The target is glutaredoxin, with this sequence: MLQLHELFNKIDSEFIVFSQTICPYCDLAERTLKNNNLTFEVVNLDYEGDLRSKIVKETGHRTVPMIFDLRGRNPVFVGGSDNLLDYL

The starting design was a 67-residue minibinder: QSLLEAVKEAFEEAGYTEMSEEEIEAFAERKFQRALDQGYSEEEARELVVRNMAFLARLYKEYFQPQ

Co-folded model of the target and the binder:
Amino acid sequence: MLQLHELFNKIDSEFIVFSQTICPYCDLAERTLKNNNLTFEVVNLDYEGDLRSKIVKETGHRTVPMIFDLRGRNPVFVGGSDNLLDYL
Amino acid sequence: QSLLEAVKEAFEEAGYTEMSEEEIEAFAERKFQRALDQGYSEEEARELVVRNMAFLARLYKEYFQPQ
């Protein structure tokens, strides 16, 4: 079982996008990051069911994409695609 | 006919012009393979990717091209 803090510690990218197999808004988020020359890792929650519930518990956000900014000292929960567009 | 033709038509119909045909093709193929890996049949995967890419084309137009 992958714990959230263990995952973040293993990630070398600037952002992480939690996604699912068919997700147009996740694709939008990824394109947004690419267009801003920001690196990101994608984690497909269809394979990581326990991880989804943990993120929901930590953030209150129930839908994909679930986006974190890892550039700073501590991870920052950005939200979904619309939140990312405002954040950048 | 093909997955690629259907996806290309969706992008043309939406009017999103900032993504090359080669990028669209690569993206569609990657999504198709991921659906197969998730356990969808070839026909199911094709239908899902076409539908997803059609909706995505409209999102890309809305969010990435000025009006």

No affinity was measured here; the structures and the binding outcomes are all computed predictions.

The first step changed the binder's phenylalanine 27 to arginine, and the result was a far poorer predicted binder than the starting design. Phe27, on helix 2, had rested against the target's Asp27. Arginine might seem a natural partner for that carboxylate, but the variant could not be placed on the target with any confidence. Possibly the target's nearby Arg31 and Lys34 made another positive charge unwelcome at this site. The starting design remained the template, the best design so far and the basis for the next mutations.

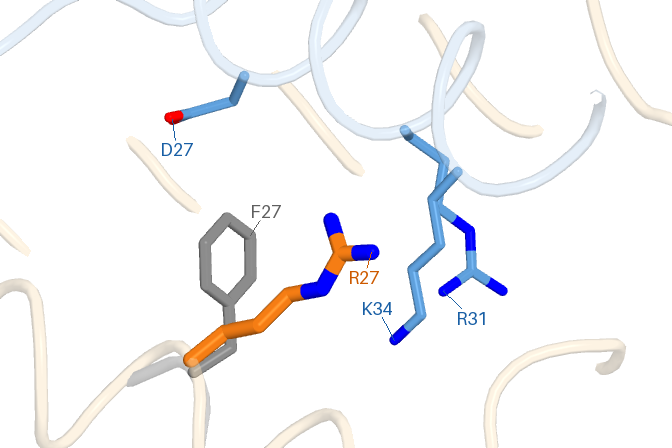
Phenylalanine 27 to arginine, overlaid on the earlier pose near the target's Asp27, Arg31 and Lys34, with the old side chain gray, the new one orange and target residues blue. Dashes in these pictures mark polar contacts in a single prediction; the text goes by what most predictions agree on, which may be fewer bonds.

The second step combined phenylalanine 27 to arginine with asparagine 52 to lysine and lysine 61 to arginine. This variant was expected to bind about as well as the template, though in a different pose. The binder's Arg27 formed a salt bridge with the target's Asp82 and lay against its Asp86. On helix 3, where Asn52 had touched the target's Ile22, Lys52 instead hydrogen-bonded to its Asn36 and leaned on its Leu88. Position 61 made no lasting contact with either side chain. The new arrangement offered no predicted advantage, so the template was kept.

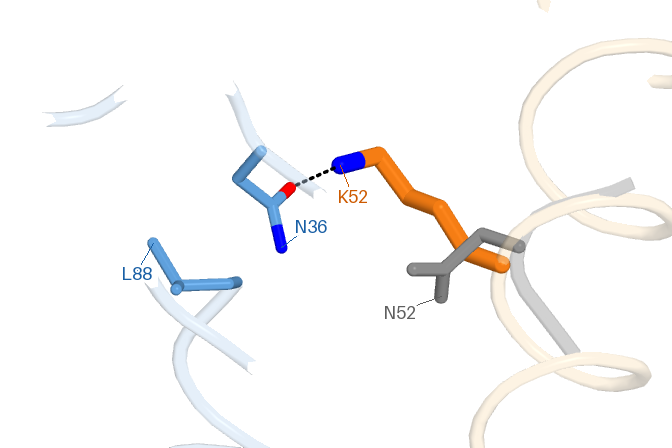
Asparagine 52 to lysine, with the old binder overlaid on the new pose beside the target's Asn36 and Leu88.

Next came three mutations on helix 3: asparagine 52 to glutamine, leucine 59 to tyrosine and phenylalanine 64 to leucine. Together they made a much poorer predicted binder, with no reliable pose. In the template, Leu59 sat against the target's Pro24 and Tyr25, and Phe64 covered its Leu28, Arg31 and Thr32. A tyrosine may have been too bulky for the space Leu59 filled, but this step could not separate the three effects.

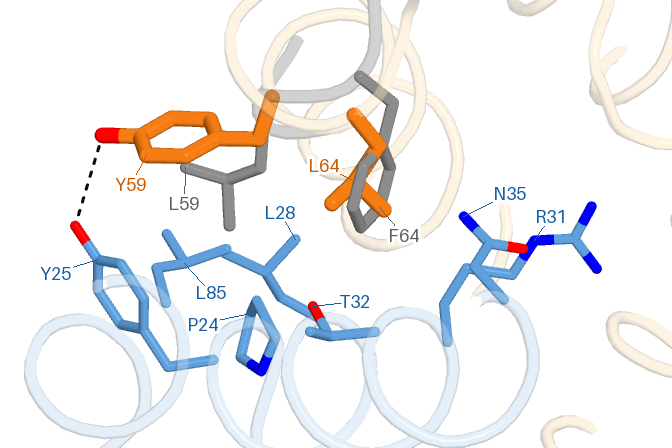
Phenylalanine 64 to leucine and leucine 59 to tyrosine, with target residues including Pro24, Tyr25, Leu28 and Arg31.

The fourth step changed glutamate 23 to arginine, giving a variant expected to be a far weaker binder. Glu23, on helix 2, had only grazed the target's Arg31 and Lys34, yet after the mutation no convincing complex emerged. Both of those neighbours are positive, so the likeliest explanation was that a loose attraction had become a repulsion. Charges act at a distance, and a residue can matter without being tightly packed.

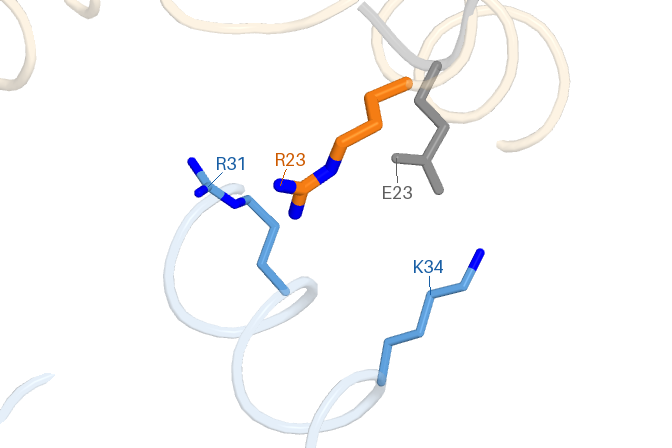
Glutamate 23 to arginine, beside the target's Arg31 and Lys34.

Aspartate 37 to tyrosine, leucine 59 to phenylalanine and tyrosine 60 to histidine were then tried together, and produced a far poorer predicted binder. The binder's Asp37 had merely brushed the target's Tyr47. Its Tyr60 was more deeply involved, hydrogen-bonding to the backbone of the target's Asp27 and lying across Leu28 and Arg31 on the same target helix. With no dependable pose, there were no new contacts to inspect. A smaller, more polar ring at 60 or crowding at 59 could each have contributed.

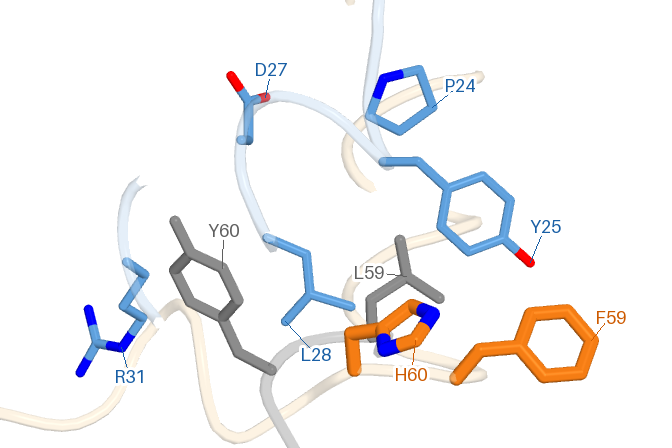
Tyrosine 60 to histidine and leucine 59 to phenylalanine, with the target's Pro24, Tyr25, Asp27, Leu28 and Arg31.

The sixth step changed methionine 19 to tryptophan, leucine 48 to methionine and asparagine 52 to methionine. The variant was expected to be a much weaker binder, and its position on the target was uncertain. Met19, in a binder loop, had rested on the target's Arg31, while Leu48 and Asn52 on helix 3 both met the target's Ile22. The large indole may not have fitted, or two flexible methionines may have held Ile22 less well. The starting design was still the template.

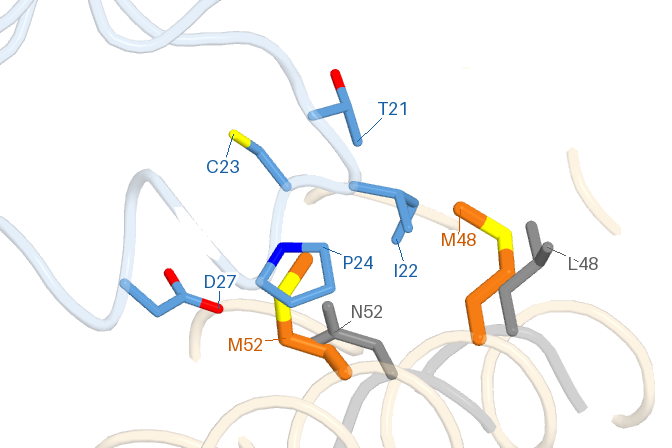
Asparagine 52 to methionine and leucine 48 to methionine, overlaid on the earlier pose near the target's Thr21, Ile22 and Pro24.

The seventh step changed arginine 34 to alanine and asparagine 52 to aspartate, and gave a far better predicted binder. On helix 2, Ala34 only skimmed the target's Thr21 and Tyr47, as the arginine had. The binder's Asp52 kept the contact with the target's Ile22, but brought a negative charge close to its Asp27, which would ordinarily be a cost. Elsewhere, the binder's Tyr16, Leu56 and Tyr60 gained packing against the target's Arg31, Pro24 and Asp27, respectively, while its Gln38 lost a hydrogen bond to the target's Thr21.

The contacts at the mutated positions did not explain so large a gain. The binder may have settled more closely overall, but neither mutation could take the credit alone. Both were carried forward in the new template.

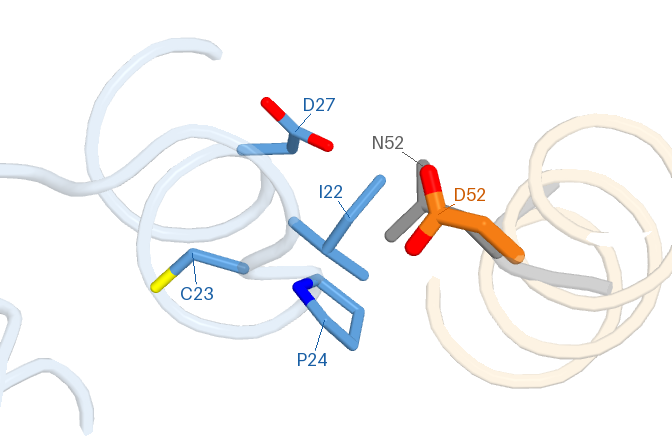
Asparagine 52 to aspartate, with the target's Ile22, Cys23, Pro24 and Asp27.

On that template, lysine 31 to glutamine, leucine 59 to threonine and phenylalanine 64 to asparagine yielded a much poorer predicted binder that could not be reliably positioned. The binder's Lys31 had formed a salt bridge with the target's Asp27, and its Leu59 and Phe64 had together covered the target's Pro24, Tyr25, Leu28, Arg31 and Thr32. Removing a charge pair while making two hydrophobic side chains smaller and polar probably took away too much of the interface.

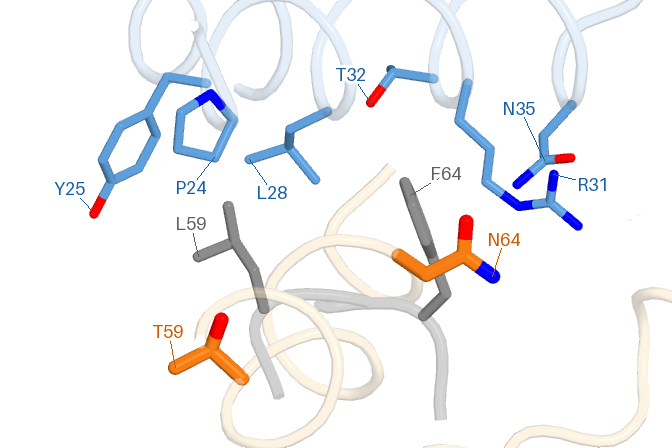
Phenylalanine 64 to asparagine and leucine 59 to threonine, overlaid on the earlier pose by the target's Pro24, Tyr25, Leu28 and Arg31.

The ninth step changed tyrosine 16 to methionine, alanine 34 to leucine and glutamine 38 to valine. This design was expected to be a far weaker binder. In the template, the loop residue Tyr16 both hydrogen-bonded to the target's Arg31 and lay against it. Gln38, on helix 2, touched the target's Thr21 and Tyr47 and hydrogen-bonded to the latter. Neither methionine nor valine offers a comparable polar group, and leucine added bulk at 34. Any of these might explain why no credible pose was found.

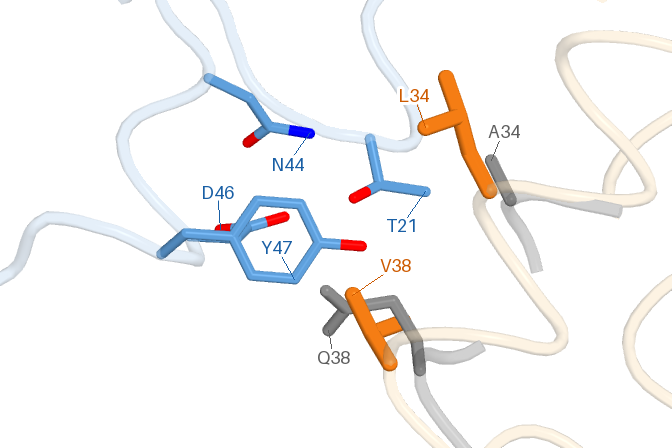
Glutamine 38 to valine and alanine 34 to leucine, with the target's Thr21, Asn44, Asp46 and Tyr47.

Tyrosine 60 to arginine was then tried alone, and the variant was a far poorer predicted binder, without a well-defined pose. The tyrosine had lain against the target's Asp27, Leu28 and Arg31 and hydrogen-bonded to the Asp27 backbone. An arginine there would put a positive charge beside both a leucine and another arginine, presumably a bad exchange for a broad, uncharged surface.

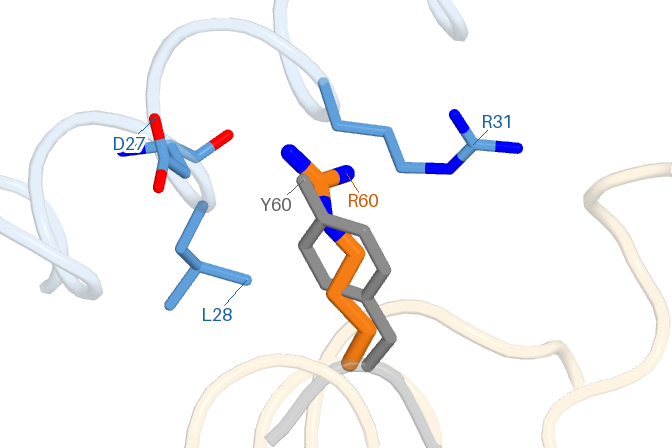
Tyrosine 60 to arginine, overlaid on the earlier pose with the target's Asp27, Leu28 and Arg31.

The eleventh step changed tyrosine 60 to aspartate, for a design expected to be a much weaker binder than the template. Asp60 did form a salt bridge with the target's Arg31. The binder's Arg30 also paired with the target's Asp27 and Glu30, and its Ala34 settled on the target's Thr21. However, the tyrosine's packing was gone, and the binder's Tyr16 and Glu18 both lost their hold on the target's Arg31. Since both charges fared badly, position 60 appeared to need nonpolar contact more than an ion pair.

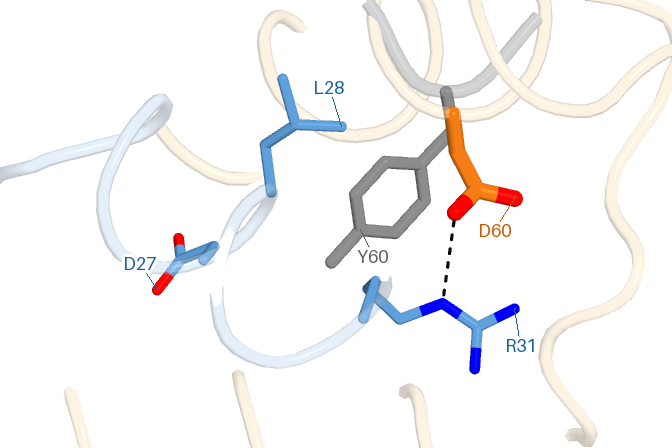
Tyrosine 60 to aspartate, with the target's Asp27, Leu28 and Arg31.

Alanine 34 to arginine and aspartate 52 to arginine followed, making a far poorer predicted binder with no trustworthy placement. Ala34 had been at the fringe of the interface, while Asp52 had touched the target's Ile22 near its Asp27. Reversing that apparently unfavourable charge might have seemed helpful. But with Arg34 restored, this variant differed from the starting design only at 52, which suggested that a long, positive side chain there fitted this site poorly.

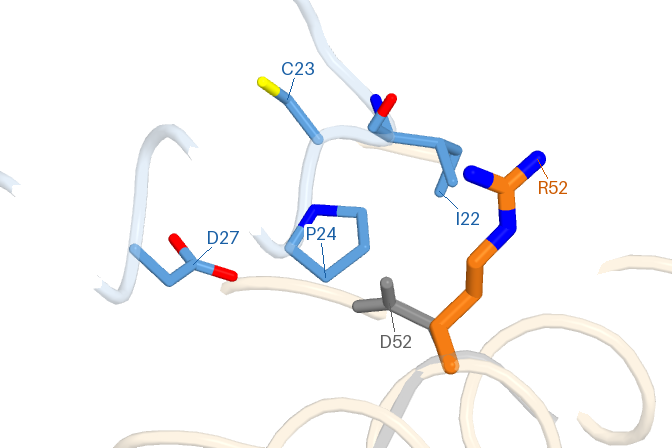
Aspartate 52 to arginine, overlaid on the earlier pose near the target's Ile22, Cys23, Pro24 and Asp27.

The thirteenth step changed phenylalanine 64 to leucine, and the variant was expected to be a stronger binder. Leu64 met the same target residues as the ring had: Leu28, Arg31 and Thr32. The binder's Gln38 regained its hydrogen bond to the target's Thr21 but lost its packing against Tyr47. The binder's Tyr16 also stopped lying against the target's Arg31, and its Tyr60 lost the backbone hydrogen bond.

These exchanges did not clearly account for the gain, though a smaller hydrophobic side chain may have sat more comfortably on the target helix. The result also suggested that the other two mutations had been the trouble in the third step, albeit on a different template. The Leu64 variant became the template.

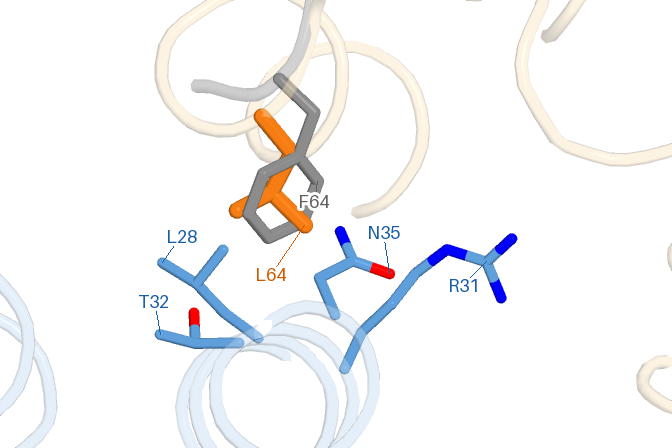
Phenylalanine 64 to leucine, with the target's Leu28, Arg31, Thr32 and Asn35.

Changing methionine 19 to glutamate gave a much poorer predicted binder. Glu19 replaced the methionine's packing against the target's Arg31 with a salt bridge. Meanwhile the binder's Gln38 lost its hydrogen bond to the target's Thr21, and its Leu64 lost contact with the target's Thr32. As at position 60, an ion pair with this arginine seemed a poor substitute for packing, perhaps because a carboxylate pays heavily for shedding water.

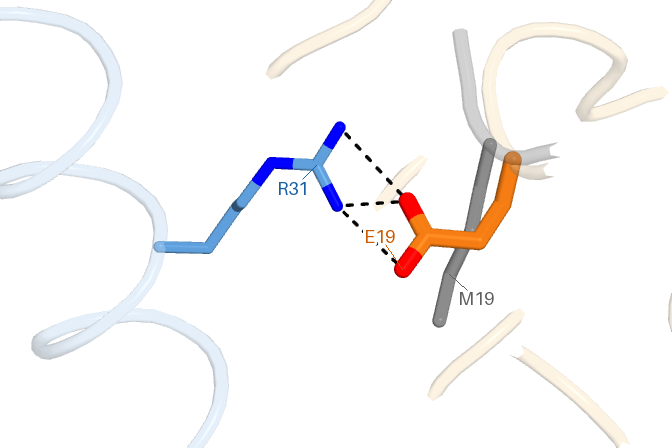
Methionine 19 to glutamate, beside the target's Arg31.

The fifteenth step combined phenylalanine 27 to methionine, leucine 56 to valine and tyrosine 60 to leucine, and produced a better predicted binder. Each smaller side chain kept its predecessor's partners on the target: Met27 lay against Asp27, Val56 against Pro24 and Asp27, and Leu60 against Leu28 and Arg31. Along helix 2, Ala34 now rested on the target's Thr21, and Asp37 gained packing and a hydrogen bond with the target's Tyr47. In exchange, the binder's Gln38 left Thr21, and its Tyr16 lost the hydrogen bond to the target's Arg31.

Trimming the hydrophobic face may have let the helices seat differently, though no single mutation could be credited. At least in this company, position 60 did not need an aromatic ring. All three mutations passed into the template.

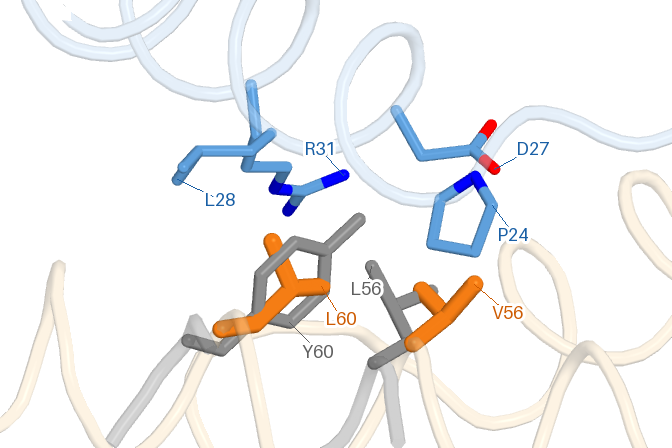
Tyrosine 60 to leucine and leucine 56 to valine, with the target's Pro24, Asp27, Leu28 and Arg31.

The sixteenth step changed glutamate 18 to alanine and aspartate 52 to threonine, and the result was expected to be a far weaker binder. The binder's Glu18 had made a backbone hydrogen bond with the target's Arg31, whereas Ala18 held no stable contact, perhaps because the loop had shifted. Thr52 only brushed the target's Ile22 and Pro24. The binder's Phe55 gained contact with the target's Tyr25, but its Met27 and Ala34 lost their packing, and its Asp37 lost the hydrogen bond to the target's Tyr47. Either mutation could have caused this loosening, and neither was kept.

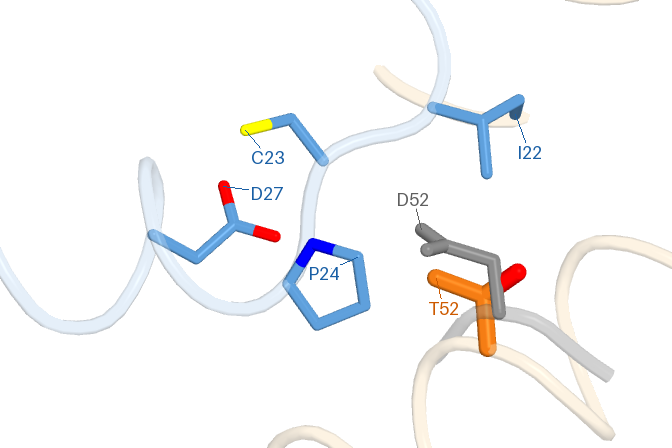
Aspartate 52 to threonine, with the target's Ile22, Cys23, Pro24 and Asp27.

The best design overall was the template from the fifteenth step, a far better predicted binder than the start, with a confidently modelled interface. It carried Met27, Ala34, Asp52, Val56, Leu60 and Leu64 in this sequence: QSLLEAVKEAFEEAGYTEMSEEEIEAMAERKFQAALDQGYSEEEARELVVRDMAFVARLLKEYLQPQ

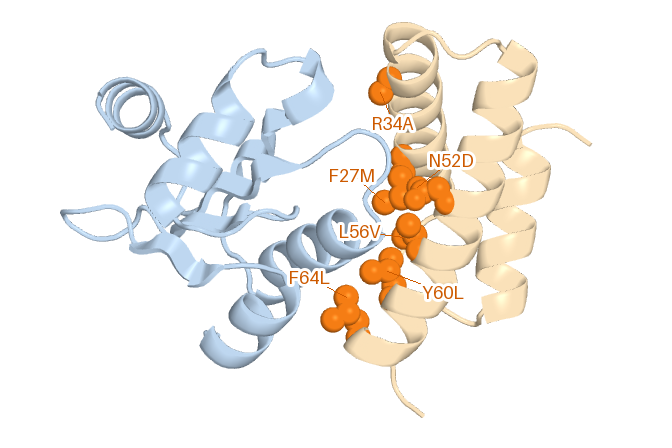
The whole final complex, with the target pale blue, the binder pale orange and side chains that differ from the start as orange spheres.

Against this target, the predictions favored a hydrophobic face on binder helix 3. Leu48 covered the target's Ile22, while Phe55, Val56 and Leu59 gathered around its Pro24, and Leu60, Tyr63 and Leu64 around its Leu28. Moderate aliphatic side chains did well, most clearly at 64 and as a group at 27, 56 and 60. Either charge at 60 was disfavored, as was every combination that replaced Leu59. Alanine at 34 and aspartate at 52 were favored as a pair, despite the target's nearby Asp27.

Around that face, the favored design paired binder Glu23 with the target's Arg31 and Lys34, binder Lys31 with the target's Asp27, and binder Asp37 with the target's Tyr47. Its loop held the target's Arg31 through Met19 and the backbone hydrogen bond at Glu18. The predictions argued against arginine at binder positions 23, 27 or 52 in this pose, and against giving up packing on the target's Arg31 for a salt bridge to it.